Substitutions in a minibinder against an outer-membrane lipoprotein carrier protein

A tyrosine on a strand near the target's C-terminus was the landmark of this site, with several side chains of the starting binder gathered around its ring. The target was the outer-membrane lipoprotein carrier protein of Wigglesworthia glossinidia brevipalpis, and the binder was a helical miniprotein of 66 residues.

Target sequence: FSSISDSSGILSERLNLINSFYSTVRQKVTSSSGDIVQESKGEIWIKKPNLFKSILFSPYENIASSDGNTLWLYDSETNQVTINWIKNIISDSPLYLIIKNNKNSWENFNIKNINDTFYIYSKKLNSSFRKITIIIDKKGILKNLIILSNTNYKTYYTFNIKKTIISSDFNFNFKIPKGAYIDDQR

Starting binder: KKKFDSRERALRRFAAPLVRNYRMSMYFISEYFKKIMRGELSRFMRQVGYDVPDEELDRAIEKAIQ

Predicted complex (target, then binder):
């Protein structure tokens, strides 16, 4: 049984081992009644401090991409993209908390762990999530991420990390396809 | 501007991918992100010729979530 300060320190230490990675990912979303409302597979690229790209392939390709300033969210079925400055989106994303992992990232959270499984509870009543579960080993290899929303939807990610170095050439930008519907709020 | 047969078809057409994008991007659906989606949906609807009241935009987003 770890104290809260011990758990937070252990988690932070493991997250600090992550500089970059490429992984395949499986995603599942369940409703409050436990029904599967979304299931997909894809790929994710992460490079600290704030670069990411994810591509989920089913039922249609969806791309989320950030070059550190701009966030693109693209749906291929409808050829539809939204574009924002990432700073203008409140970073309530569990992934963003993991990537930033600075002293301020965790101050509003209670953290407990059992072995490699960390349970993160928001201290704030108005948080968009109730609980995040992270499974990350002593070498900083992220295995699972589970988010319980404040409406009792669960999002499950299973990672299979393939590389921990990403080429400097890799493009975190997004090239908008011809004919797309565009909402650009930068 | 592209045209749609009905406002309800256009609402479904633009709301569903917004919900998918937030679910797939490791952002999860919350009251905060529903407000962002409302603005995005409103602006897409205007691009195709509809000025839709907020309560109707909200209903379309809730339906896409379910």
């Amino acid at each position: 049984f770890s104290s809260i300060s011990d758990s937070s320190g252990i988690l932070s230490e493991r997250l600090n081992l992550i500089n970059s990675f490429y992984s395949t990912v499986r995603q599942k979303v369940t409703s409050s009644s436990g029904d599967i409302v979304q299931e997909s597979k894809g790929e994710i690229w992460i490079k600290k401090p704030n670069l990411f790209k994810s591509i989920l392939f089913s039922p249609y390709e969806n791309i989320a991409s950030s070059d550190g300033n701009t966030l693109w969210l693209y749906d291929s079925e409808t050829n539809q993209v939204t574009i924002n400055w990432i700073k203008n989106i409140i970073s309530d994303s569990p992934l963003y908390l993991i990537i930033k992992n600075n002293k301020n990232s965790w101050e509003n959270f209670n953290i407990k762990n059992i072995n490699d499984t960390f349970y993160i509870y928001s201290k704030k009543l108005n948080s968009s999530f109730r609980k995040i579960t992270i499974i990350i080993d002593k070498k900083g290899i992220l295995k699972n991420l589970i988010i319980l929303s404040n409406t009792n939807y669960k999002t499950y990610y299973t990672f299979n990390i393939k590389k921990t170095i990403i080429s400097s050439d890799f493009n975190f930008n997004f090239k908008i396809p011809k004919g797309a519907y565009i909402d650009d709020q930068r | 501007k592209k045209k749609f047969d009905s406002r309800e078809r256009a609402l479904r057409r633009f709301a569903a991918p917004l919900v998918r994008n937030y679910r797939m991007s490791m952002y999860f659906i919350s009251e905060y992100f529903k407000k962002i989606m409302r603005g995005e949906l409103s602006r897409f609807m205007r691009q195709v010729g509809y000025d839709v009241p907020d309560e109707e935009l909200d209903r379309a987003i809730e339906k896409a979530i379910q």

All structures and effects on binding described here were computed by a predictive model, and none was measured at the bench. Each round altered the reference, the best design up to that point, beginning with the starting binder.

Round 1 combined p.Lys2Val, in the binder's N-terminal loop, with p.Ser25Val in helix 1. The lysine had grazed target Tyr181, and the serine had lightly contacted target Ser54, Ala64 and Leu73. The modelled interaction got weaker, and the pair was dropped. Val25 rested on target Leu73, while binder Arg23 and Met24 lost their packing against target Gln38. A branched side chain may have nudged this part of the helix aside, although neither substitution was tested alone.

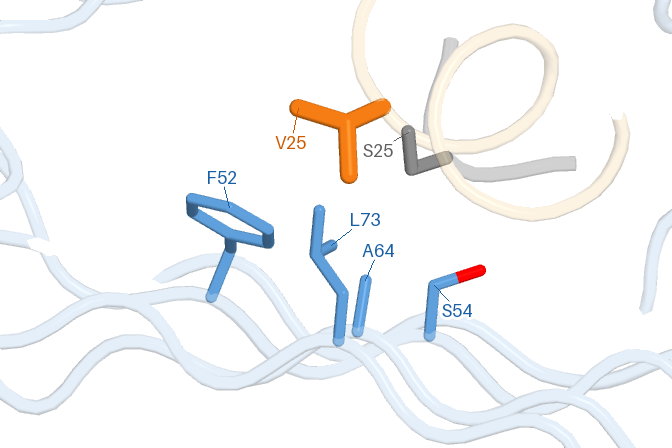
The p.Ser25Val site, with the old side chain in gray, the new in orange, and target Phe52, Ser54, Ala64 and Leu73 in blue. In every panel, a dashed line is a polar contact in that particular model; the discussion ignores those that don't recur across predictions.

In round 2, p.Tyr32Ile replaced a helix 2 tyrosine that hydrogen-bonded to the backbone of target Ile90. The result was a far weaker modelled interaction, so the tyrosine stayed. Isoleucine still lay against Ile90 but had no hydroxyl to offer it, and binder Tyr27 lost contact with target Leu71. The position seemed to need a long side chain with a polar tip.

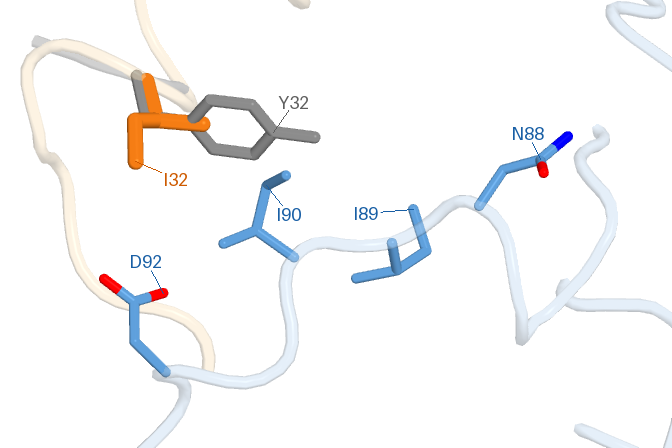
Binder p.Tyr32Ile beside target Asn88, Ile89, Ile90 and Asp92.

Round 3 made p.Met24Asn in helix 1, where methionine had leaned on target Gln38, Leu56 and Asn62. The modelled interaction grew stronger, and this design became the reference. Asn24 kept the contact with Leu56 and added hydrogen bonds to target Gln38, Ser40 and Asn62. An amide can both donate and accept hydrogen bonds, which probably suited this largely polar patch of sheet.

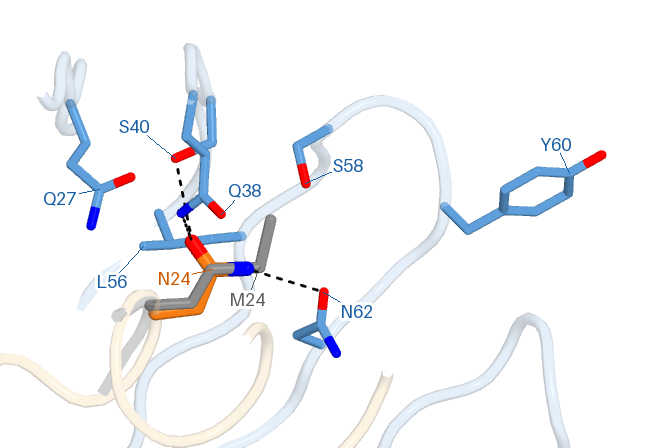
Binder p.Met24Asn among target Gln27, Gln38, Ser40, Leu56 and Asn62.

Round 4 paired p.Lys2Val with p.Tyr27Gly. Binder Lys2 had skimmed target Tyr181, while Tyr27, in the binder loop after helix 1, had rested on target Ser93. Together the substitutions strengthened the modelled interaction, and both were carried forward. The new hydrogen bonds came from the binder's main chain, joining Val2 to target Tyr181 and Gly27 to target Thr155 and Tyr157. Glycine may have let the loop settle closer to the sheet, but the credit could not be divided.

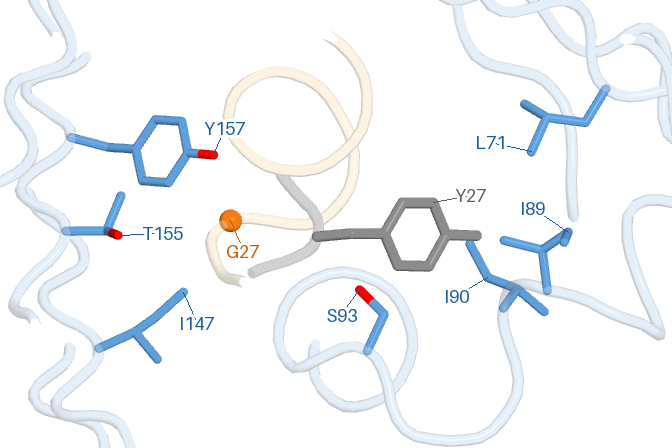
Binder p.Tyr27Gly with target Leu71, Ser93, Thr155 and Tyr157.

Next door, round 5 introduced p.Phe28Leu. The phenylalanine had sat among target Pro94, Ser128, Phe129 and Ile147. With leucine the modelled interaction was weaker, and the reference stood. Leu28 kept Ile147 and touched target Ser149 and Thr155, but no longer reached the pocket's loop residues. The broad aromatic ring apparently spanned loops and strands in a way the smaller side chain could not.

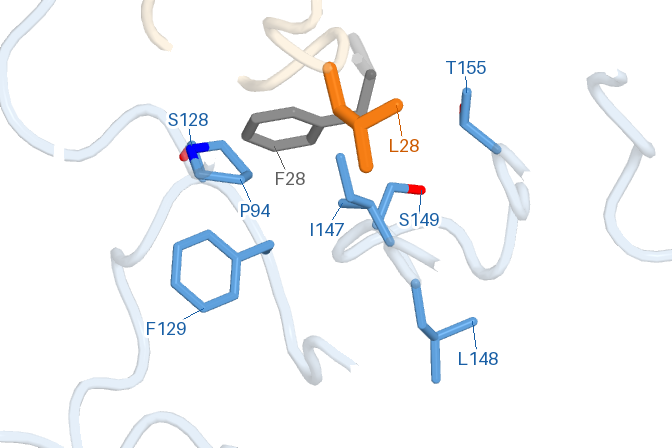
Binder p.Phe28Leu amid target Pro94, Ser128, Phe129, Ile147, Ser149 and Thr155.

Round 6 put p.Leu18Asn and p.Arg20Gln into helix 1. The leucine had only brushed target Gln80 and Thr82, whereas the arginine had formed salt bridges with target Asp75 and Glu77. The modelled interaction became far weaker, and neither substitution was kept. The binder could no longer be placed reliably, so there were no new contacts to interpret. Removing a positive charge from an acidic patch was one plausible cause, and destabilizing the helix with asparagine was another.

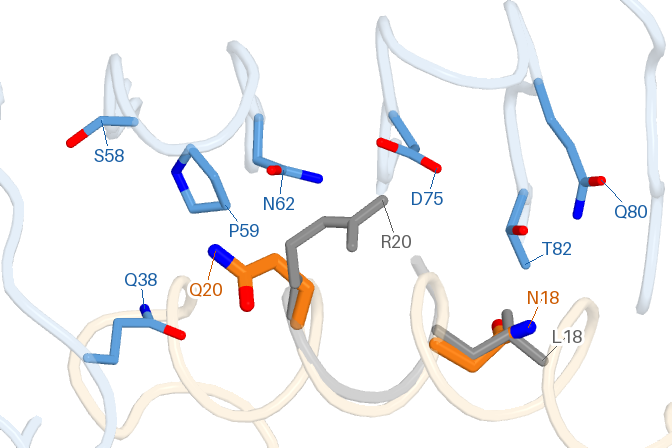
Binder p.Leu18Asn and p.Arg20Gln with target Asn62, Asp75, Gln80 and Thr82.

Round 7 tested p.Arg23Met, also in helix 1. The arginine had lain along target Val29 and Gln38, its backbone hydrogen-bonded to target Gln27 and Tyr157. The modelled interaction was essentially unchanged, and the reference kept arginine. Methionine reproduced those contacts, suggesting that the position worked through its main chain and aliphatic stem, with little need for charge.

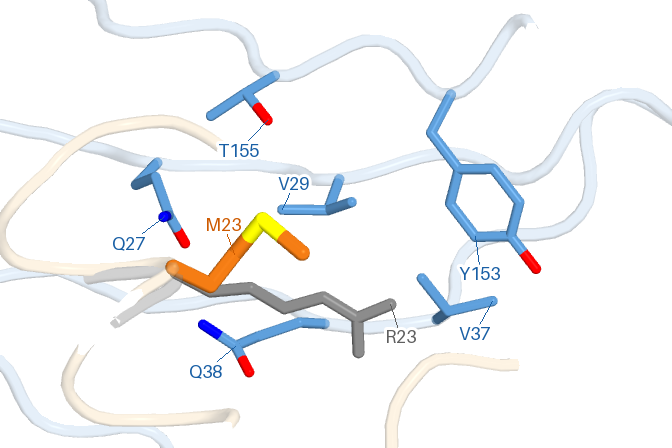
Binder p.Arg23Met near target Gln27, Val29, Val37 and Gln38.

In round 8, p.Gln47Tyr replaced a helix 2 glutamine that hydrogen-bonded to the backbone of target Ile182. The strength of the modelled interaction held level, and the substitution was not adopted. Tyr47 gave up that bond and lay against target Tyr181, while binder Val48 lost its own contact with that residue. This looked like an even exchange.

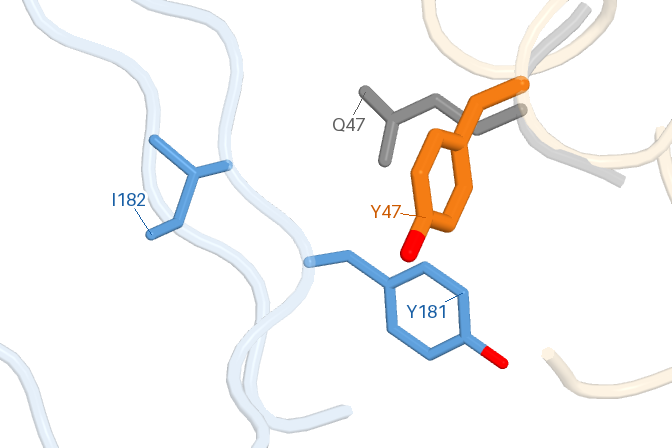
Binder p.Gln47Tyr beside target Tyr181 and Ile182.

Round 9 joined p.Val2Lys to p.Glu40Asp. The valine's backbone had bonded to target Tyr181, and the glutamate, in helix 2, had touched target Thr82 close to the like charge of target Asp183. The modelled interaction probably got weaker, and the reference was retained. Lys2 found no lasting partner, while Asp40 still touched Thr82 and now pressed against Asp183 as well. Either a looser N-terminus or greater repulsion between the carboxylates could have contributed.

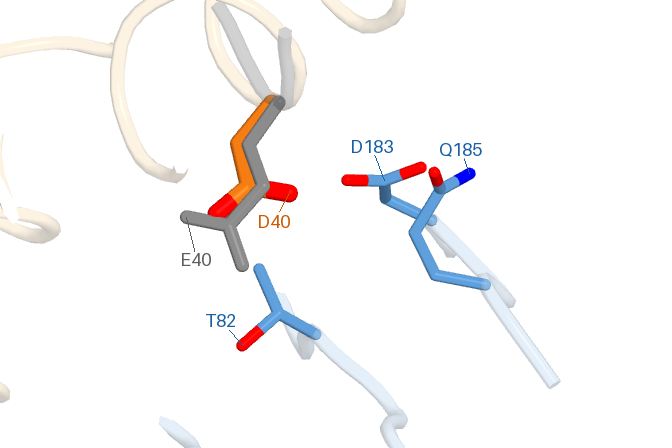
Binder p.Glu40Asp with target Thr82, Asp183 and Gln185.

Round 10 brought p.Tyr22Phe and p.Arg23Lys to helix 1. The tyrosine had rested on target Leu73, and the arginine had contacted target Val29 and Gln38, with backbone bonds to target Gln27 and Tyr157. A far weaker modelled interaction followed, and the pair was discarded. No trustworthy binding arrangement emerged, so contacts could not explain the loss. The earlier tolerance of methionine at binder position 23 cast some suspicion on the missing tyrosine hydroxyl, without clearing lysine.

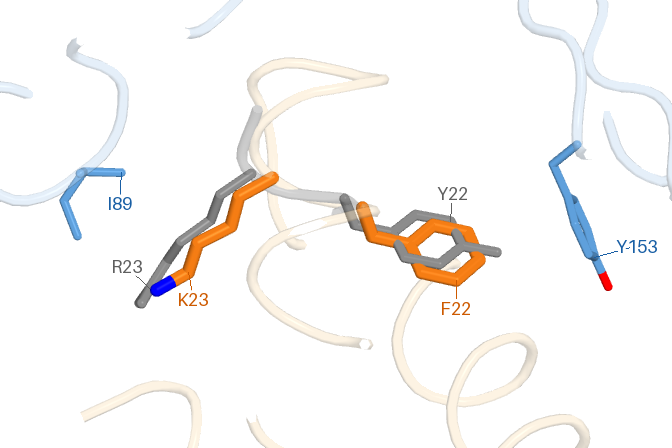
Binder p.Tyr22Phe and p.Arg23Lys with target Ile89 and Tyr153, the old binder superimposed on the new pose.

In round 11, p.Pro17Gly removed a helix 1 proline that sat against target Asp75, Thr78 and Gln80. The modelled interaction got stronger, making this the new reference. Gly17 itself made only glancing contact. Elsewhere, binder Val2 and Phe4 settled onto target Thr78 as binder Arg13 left it, and binder Lys1 reached target Gly179. The benefit was perhaps indirect, with loss of the rigid ring letting the helix and N-terminal loop reseat.

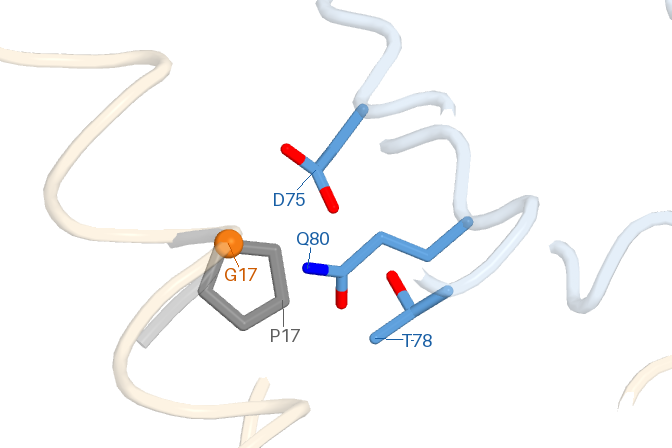
Binder p.Pro17Gly facing target Asp75, Thr78 and Gln80.

Round 12 tried p.Asn24Thr. In this reference the asparagine hydrogen-bonded to target Gln27, Gln38 and Ser40, touched target Leu56, and bonded through its backbone to target Tyr157. Little changed in the strength of the modelled interaction, and asparagine stayed. Thr24 fitted against target Leu56 and Asn62 without those hydrogen bonds. Compact size may therefore have mattered as much as the amide in round 3.

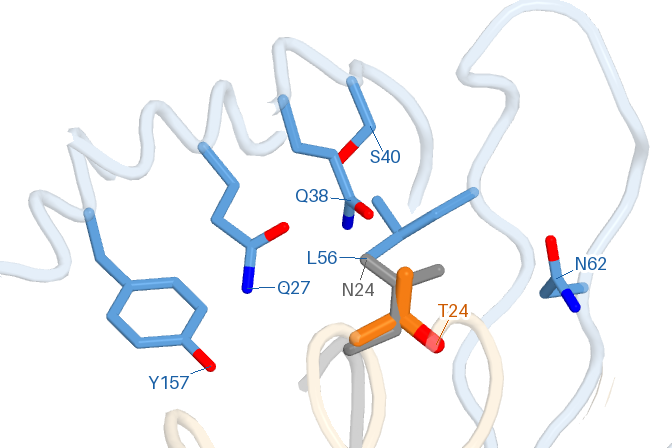
Binder p.Asn24Thr among target Gln27, Gln38, Ser40, Leu56, Asn62 and Tyr157.

Round 13 combined p.Asn24Met with p.Tyr32Arg. The asparagine had the contacts just described, and the tyrosine by now bonded to the backbone of target Asn88 and lay against target Asp92. The modelled interaction came out about as strong as before, leaving the reference in place. Met24 returned to target Gln38, Leu56 and Asn62. Arg32 preserved the tyrosine's contacts and added a salt bridge to Asp92, consistent with a need for length and a hydrogen bond donor. That bridge might have offset a cost from methionine, or both substitutions might have been neutral in this setting.

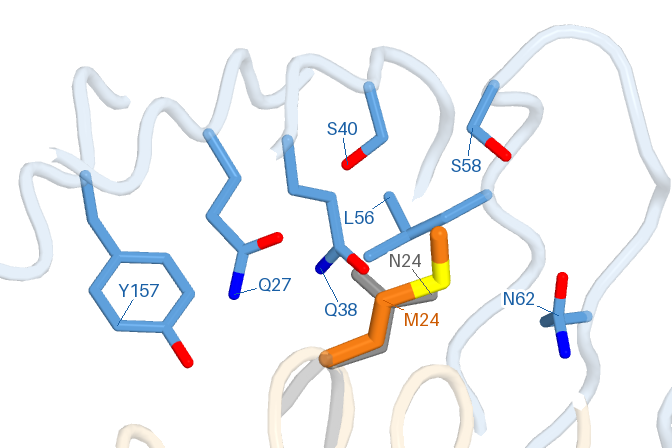
Binder p.Asn24Met with target Gln38, Ser40, Leu56, Asn62 and Tyr157.

Round 14 made p.Phe44Ala in helix 2, where the ring had covered target Gln80, Thr82, Tyr181, Ile182 and Asp183. This weakened the modelled interaction, and phenylalanine was retained. Ala44 scarcely reached Gln80, and the binder's N-terminal loop lost contacts with target Thr78 and Gly179. A methyl group was presumably too small to cover the surface formed by these strands.

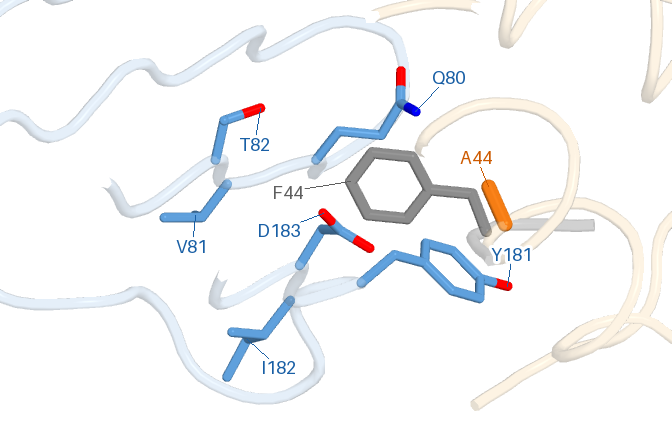
Binder p.Phe44Ala over target Gln80, Thr82, Tyr181, Ile182 and Asp183.

In round 15, p.Lys1Met changed the binder's first residue, which had lain against target Gly179 and Tyr181. The modelled interaction was neither appreciably stronger nor weaker, and lysine remained. Methionine touched the same residues, so a flexible aliphatic chain seemed sufficient there.

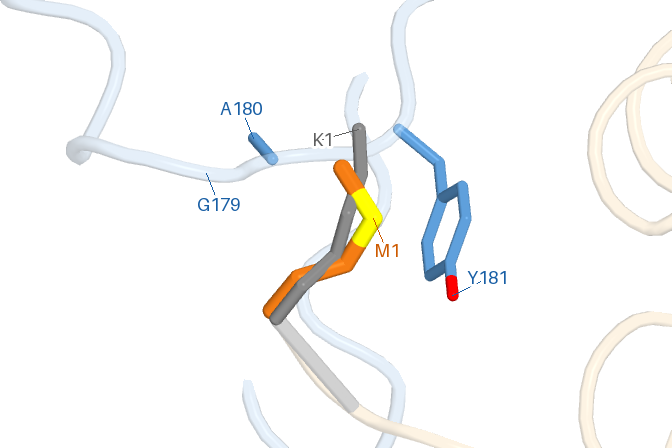
Binder p.Lys1Met beside target Gly179, Ala180 and Tyr181.

The best design overall was the reference from round 11, carrying p.Lys2Val, p.Pro17Gly, p.Met24Asn and p.Tyr27Gly. Its modelled interaction was far stronger than that of the starting binder, and its interface was predicted with confidence.

Final binder: KVKFDSRERALRRFAAGLVRNYRNSMGFISEYFKKIMRGELSRFMRQVGYDVPDEELDRAIEKAIQ

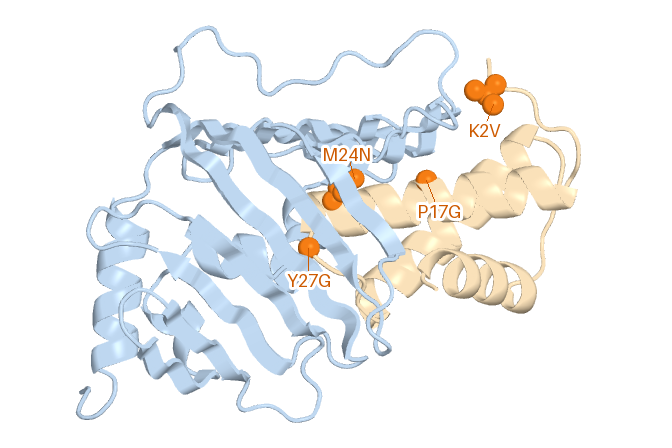
The whole final complex, with the target in pale blue, the binder in pale orange, and side chains that differ from the start as orange spheres.

Taken together, the predictions favored aromatic anchors at binder positions 28 and 44, the first in the pocket by target Pro94 and Phe129, the second across the strands bearing target Gln80 and Tyr181. Position 32 did best with a long hydrogen bond donor that could reach the target backbone around Asn88 to Ile90. Elsewhere on the binder, small residues were preferred: glycine at 17, asparagine or threonine at 24, and glycine at 27, the last introduced only together with valine at 2. Binder positions 1 and 23 accepted methionine, and 47 accepted tyrosine, without predicted gain.

The predictions argued against shrinking either aromatic anchor or placing isoleucine at binder position 32. On the less certain evidence of paired substitutions, they also favored keeping binder Arg20 opposite target Asp75 and Glu77, leaving binder Leu18, Tyr22 and Ser25 alone, and perhaps not shortening binder Glu40 beside target Asp183.